Designing a minibinder against a Sphingomonadales histidine phosphatase family protein

This site poses a problem of mixed chemistry. Its aromatic and aliphatic side chains lie among charged and polar groups, mostly on loops, and a binder has to cover the greasy surfaces without stranding the polar ones away from water. The target is a histidine phosphatase family protein from Sphingomonadales, possibly a single domain of it, and the binder is a helical protein of 90 residues. Nothing here is measured in a lab: the structures and outcomes all come from computation.

Target sequence: MRRRAVLAFTAALLTAGCAGTPAPQTIYVIRHLDTPEGVKDARLTSTGEARAQALVRWFGGKKLAAIYATPFARTRQTAAPLARERGLQPIDYDWTDAARLVEAVRVQPGDVLIVGHSNTVPEIVERFGGQRPAPLVHVDFGDLWLVREGRSERVKIEP

Starting binder: MLEEFIKKRNLTEDEKKFLKELYKNMEYFVKNAKEIPREEVGKFFRELMKKNPQFGSLAAAFYGLFSKVPEGESKEVREVLEVIADVLAQ

Modelled complex:
């Protein structure tokens, strides 16, 4: 009787212990994908849509707790295929307030994707402890930054 | 015109920073127009000009547009804010 109670108690402790210990969070940061230059509230090009599908394939089985986007067509379209595949609703954030975004993301229970803009992505990477990327110009699409434990990596998502 | 300045110019980093601060505060004033005292908009622009003396004429032009927001929103105000957002959020 005492040994059966110990096994049940040990199993409960293992689950409680795992639930109470936060894993290192990976922050994925990407600019919205391909758009034409100079178009108001631009939507993705066919290349941008293909690259959004490639982003889904790149993530594969990697888990996400949340996806963040801004209230623009281009960031929402970039996020949409992955969000749909994961059953997530992208969370809007204020692109003018990276500090508030960081605070919101840090309380998420796992890894997150942040879809931003050429003028915000370098600051976001830096605020999460990565080395600030070089400035992005219009043609710079598909650079995904992985930020974890004060380090960052860059991978290129090809369409 | 202000729209022509924003749309056609390669903006410097200082100009982008100025426009970002302007945009954030004007969105707040537009969203809360009925609750914002008229003098709060004027105070913001005086402080904006003080922080950015190189943009005095530009700040004065924006003040002319946005000083009316506590009295009511206009189509011109919304259109200018949308243009600024599209220029900055690349």

In the starting model, the binder's helix 5 and the tail after it lie against the target's Lys40, Arg74, Phe72, Trp95 and His117, while binder helix 2 rests on the target's Trp95 and Thr96. Every mutation is in the binder, and each variant is compared with the template, meaning the best design up to that point.

1. What does Q90W do at the binder's last residue? Result: the variant is predicted to bind worse. Gln90 hydrogen bonds through its backbone to the target's Arg31 and His32, whereas with tryptophan the binder has no reliable placement. Those bonds need no particular side chain, so the bulky indole may simply keep the backbone from settling there.

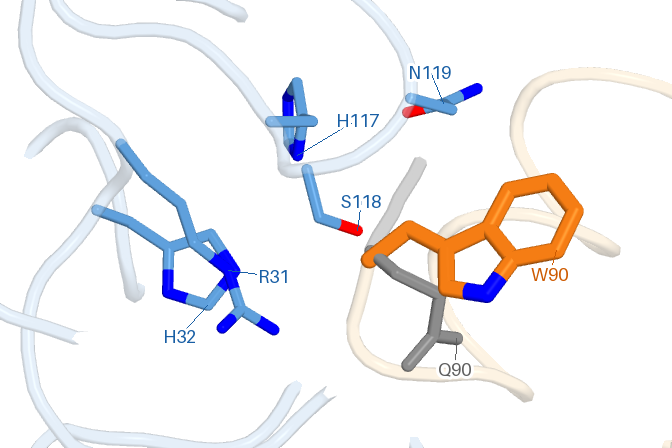
Q90W near target Arg31, His32 and His117, with the old side chain in gray, the new one in orange and target residues in blue. In every panel, a dashed line is a polar contact in that particular model; a bond that most other predictions lack is treated as absent in the text.

2. How does G72N, in a binder loop, affect the interface? Result: computed binding is essentially unchanged. Neither glycine nor asparagine makes a lasting contact with the target, so the added amide presumably has little to influence. Gly72 stays.

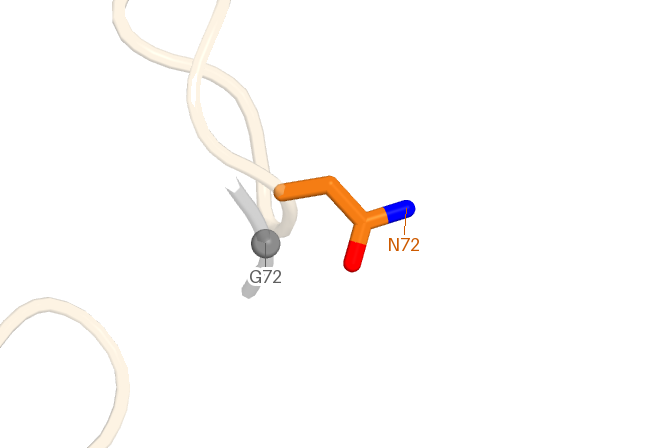
G72N, with no target residue near enough to be drawn.

3. What follows from L88R in helix 5? Result: the modelled interface deteriorates. Leu88 lies against the target's Trp95, and its backbone hydrogen bonds to the target's Asn119. With arginine, the docking becomes uncertain. A flexible, charged side chain is probably a poor replacement for hydrophobic cover on this indole.

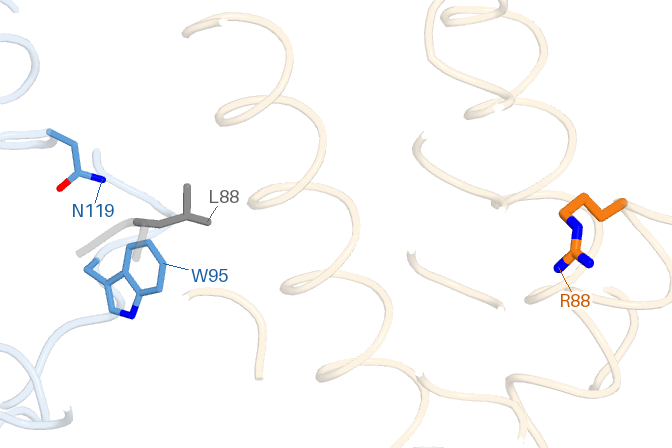
L88R laid onto the template's pose, with target Trp95 and Asn119.

4. What is the effect of D86Q in the same helix? Result: the mutation is expected to hurt. Asp86 forms a salt bridge with the target's Arg74, rests against its Lys40 and hydrogen bonds to its Asp41 backbone. Glutamine would remove the repulsion from that nearby aspartate, yet no dependable pose emerges. The short carboxylate seems to be worth more than the repulsion costs.

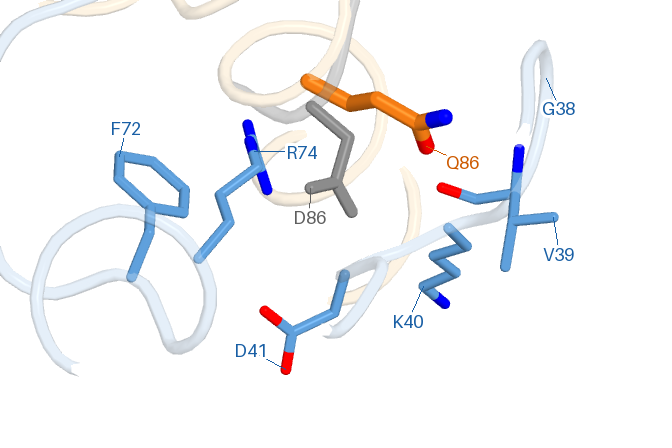
D86Q among target Lys40, Asp41, Phe72 and Arg74.

5. How does the binder's tail respond to A89P? Result: computed binding goes down. Ala89 nestles among the target's Phe72, Trp95 and His117, with backbone hydrogen bonds to Arg74 and His117. The proline variant cannot be placed with confidence. Its ring restricts the backbone and adds bulk, either of which could spoil so close a fit.

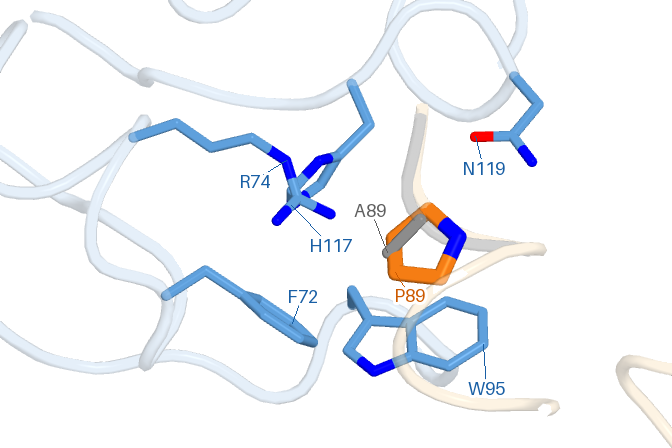
A89P surrounded by target Phe72, Arg74, Trp95 and His117.

6. What happens with A85K in helix 5? Result: the binder is predicted to bind worse. The methyl group of Ala85 sits against the target's Phe72, and lysine leaves the complex without a well-defined arrangement. There is probably too little room beside that ring for a long, charged side chain.

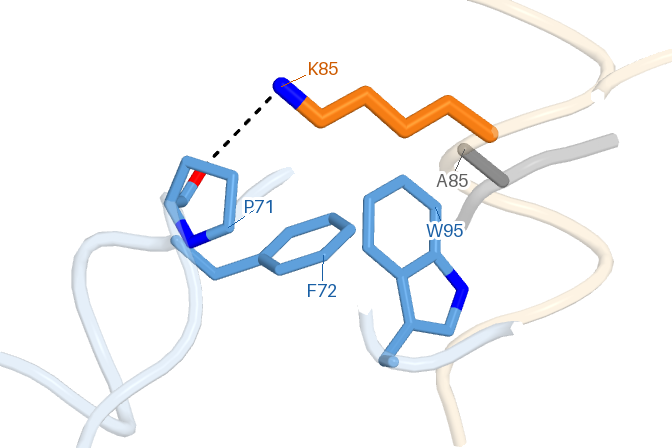
A85K beside target Pro71, Phe72 and Trp95.

7. What does L88Y do in helix 5? Result: the modelled interface improves. Tyr88 keeps leucine's contact with the target's Trp95 and the backbone bond to Asn119, but the binder shifts. Its Lys20 and Tyr23 leave the target's Thr96, and Tyr23 also leaves Trp95. Meanwhile binder Ser57, in helix 4, bonds to the target's Asn119 backbone and meets its Glu123. The aromatic ring appears to favor a different seating, and L88Y enters the template.

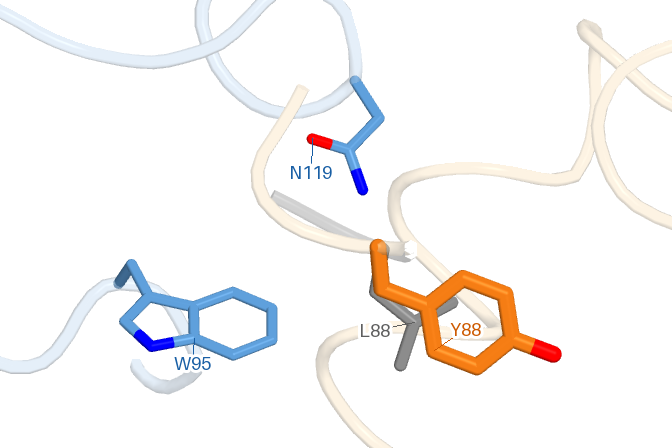
L88Y with target Trp95 and Asn119.

8. How does A85K fare on the template carrying Tyr88? Result: computed binding falls steeply. Ala85 now faces the target's Trp95, and lysine again gives no trustworthy pose. In both seatings this position meets an aromatic ring, which suggests that it needs to stay small and nonpolar.

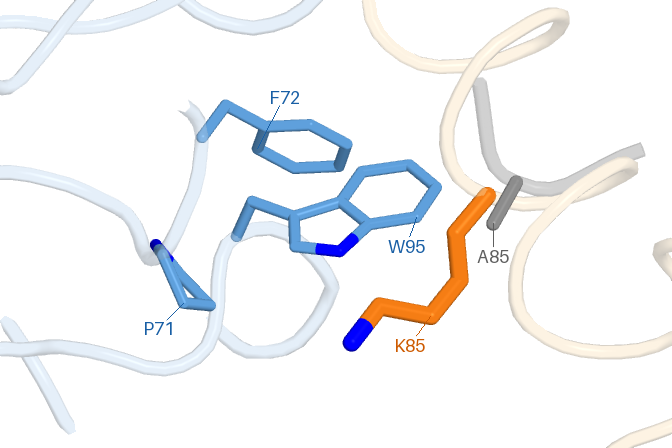
A85K with target Pro71, Phe72 and Trp95.

9. What comes of E82D, which shortens an acidic side chain in helix 5? Result: the variant is predicted to bind far better. Glu82 forms a salt bridge with the target's Lys40 in the starting design but has no persistent contact in this template. Asp82 only grazes that lysine, while the neighboring binder Val83 comes to rest against it. The shorter acid may let the helix settle closer, though these small changes do not account for so large a gain. E82D is carried forward.

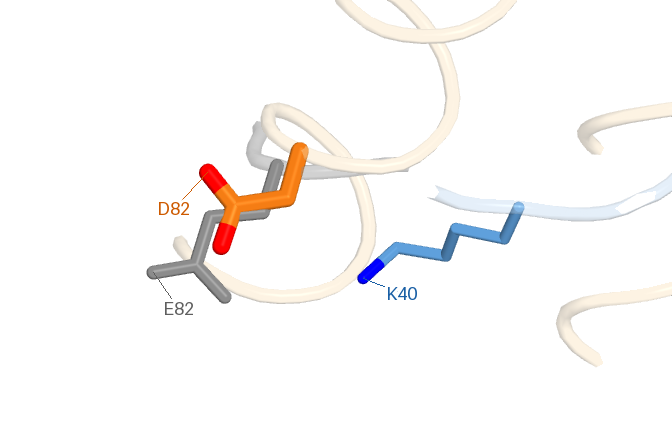
E82D near target Lys40.

10. What does V83T do one residue along? Result: the modelled interface deteriorates sharply. Val83 lies against the target's Lys40, whereas the similarly shaped threonine hydrogen bonds to it. Lysine has a long hydrocarbon stem as well as a charged tip, and covering that stem is plausibly worth more than a hydrogen bond that competes with water.

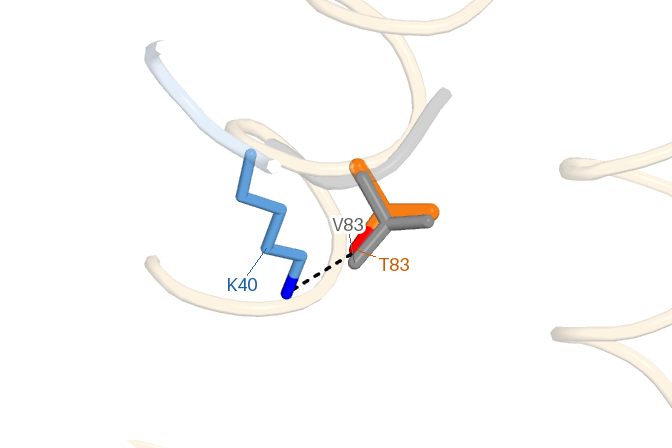
V83T next to target Lys40.

11. What is the effect of P53L, in the loop between binder helices 3 and 4? Result: the mutation is expected to help. Proline and leucine both touch the target's Pro135, and binder Ser57 gives up its side-chain bond to the target's Asn119 backbone. Leucine may cover the proline ring more fully or relax the loop, but the contacts alone do not explain the gain. P53L joins the template.

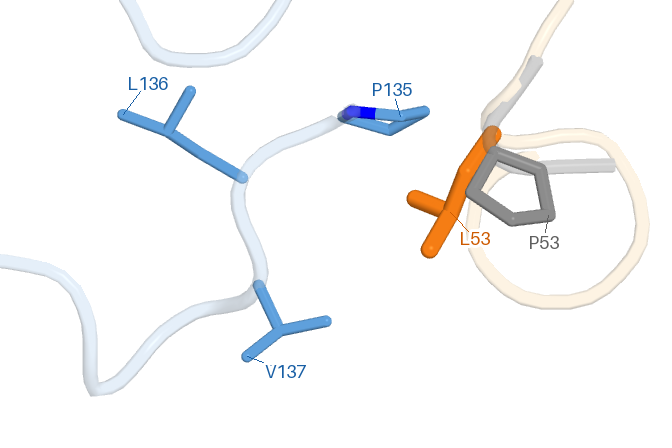
P53L alongside target Pro135, Leu136 and Val137.

12. What happens when Y88L restores the original residue on this template? Result: computed binding drops a long way. Leucine retains the contacts with the target's Trp95 and Asn119, but the pose moves and binder Tyr23 returns to the target's Trp95 and Thr96. Binder Arg46, Lys50 and Leu53 lose their respective target partners, Gly38, Glu37 and Pro135. This supports the inference that Tyr88 matters by positioning the whole binder.

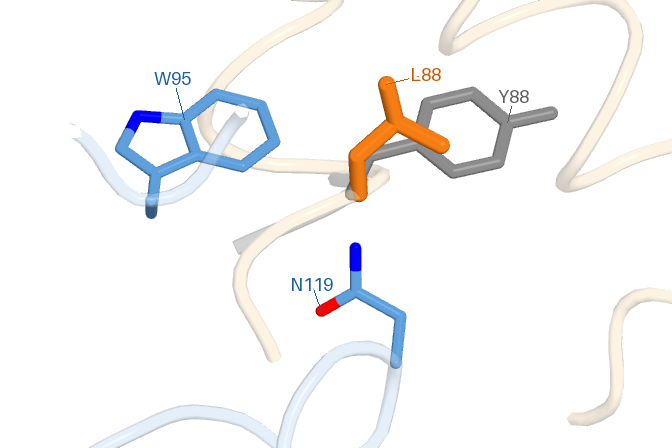
Y88L with target Trp95 and Asn119.

13. How does L53M, in the loop before helix 4, compare? Result: the variant is predicted to bind worse. Methionine keeps leucine's contact with the target's Pro135 and also reaches Val137, and binder Ser57 regains its side-chain bond to the target's Asn119 backbone. The extra contacts do not explain the decline. Perhaps branched leucine fits this patch better than either flexible methionine or constrained proline.

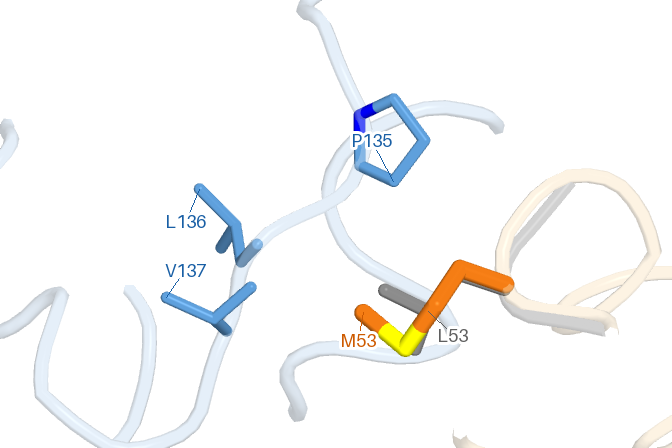
L53M beside target Pro135, Leu136 and Val137.

14. What does S57N do in helix 4? Result: the mutation is expected to hurt badly. Ser57 pairs backbone to backbone with the target's Asn119, touches its Glu123 and hydrogen bonds to its Arg132. Asparagine keeps all this and adds bonds to Glu123 and the Asn119 backbone, but binder Leu53 comes away from the target's Pro135. The larger side chain may win polar contacts at the expense of hydrophobic packing nearby.

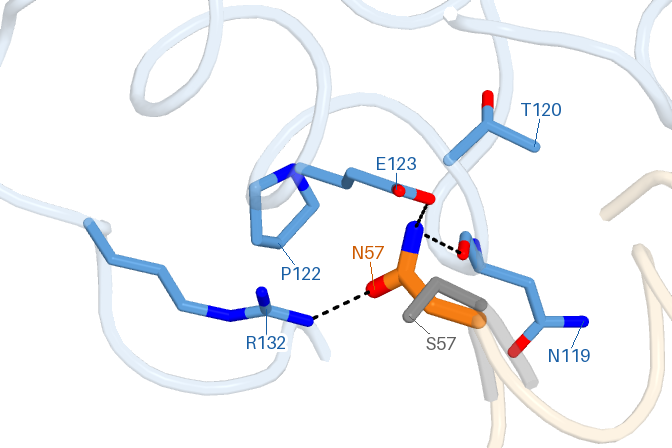
S57N among target Asn119, Thr120, Glu123 and Arg132.

15. What follows from V87Y in helix 5? Result: the modelled interface becomes much poorer. Val87 only brushes the target's Asn119, while tyrosine reaches across to its Gly38, and the Ser57 side chain again bonds to the target's Asn119 backbone. The ring may crowd the Gly38 loop, although the contacts offer no clear cause.

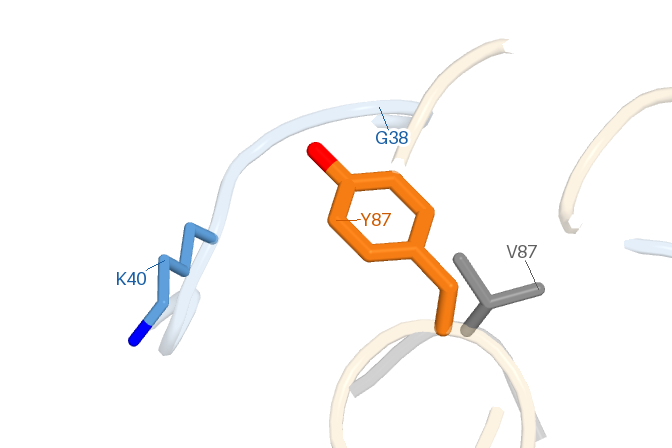
V87Y near target Gly38 and Lys40.

16. How does Q90L affect the end of the tail? Result: computed binding goes down markedly. Leucine preserves the backbone bonds to the target's Arg31 and His32 but trades the one to Ser118 for one to Asn119. Binder Ser57 also recovers its side-chain bond to the Asn119 backbone. Together with Q90W, this suggests that a hydrophobic side chain seats the tail poorly in these polar surroundings.

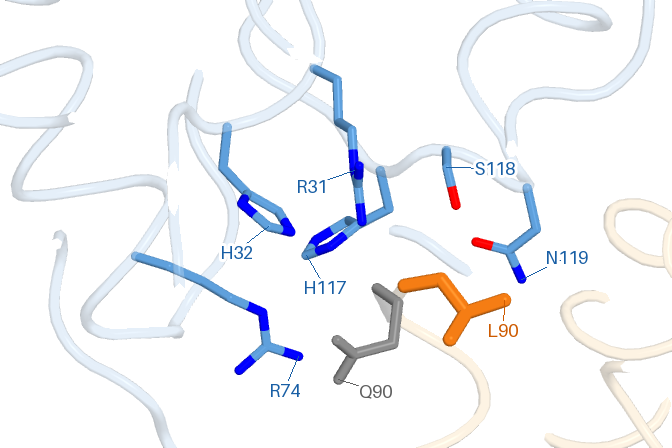
Q90L among target Arg31, His32, Ser118 and Asn119.

The best design overall is P53L/E82D/L88Y. It is predicted to bind far better than the starting binder, and its interface is modelled with confidence.

Final binder: MLEEFIKKRNLTEDEKKFLKELYKNMEYFVKNAKEIPREEVGKFFRELMKKNLQFGSLAAAFYGLFSKVPEGESKEVREVLDVIADVYAQ

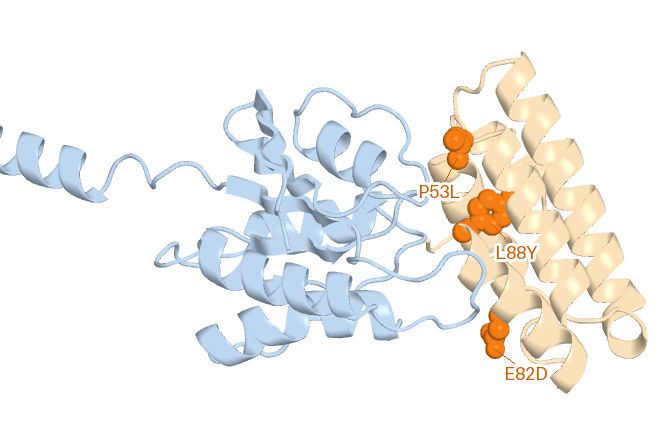
The whole final complex, with the target in pale blue, the binder in pale orange and the side chains that differ from the start as orange spheres.

For this target, the predictions favor an interface carried by binder helix 5 and its tail. Around the target's Trp95, they favor aromatic Tyr88 with small alanines at 85 and 89. Toward the target's Lys40 and Arg74, they favor short acids at 82 and 86 and nonpolar Val83. Polar Gln90 suits the end of the chain, where the backbone bonds to the target's Arg31, His32 and Ser118. Further out, the preferred binder residues are leucine at 53 against the target's Pro135 and a small serine at 57 beside its Asn119, Glu123 and Arg132.

The predictions argue against long cationic side chains at 85 or 88, loss of the acid at 86, a bulky ring at 87, proline at 89 and hydrophobes at 90. They also warn against adding hydrogen bonds for their own sake: at 57 and 83, new bonds come with lost packing and much weaker computed binding.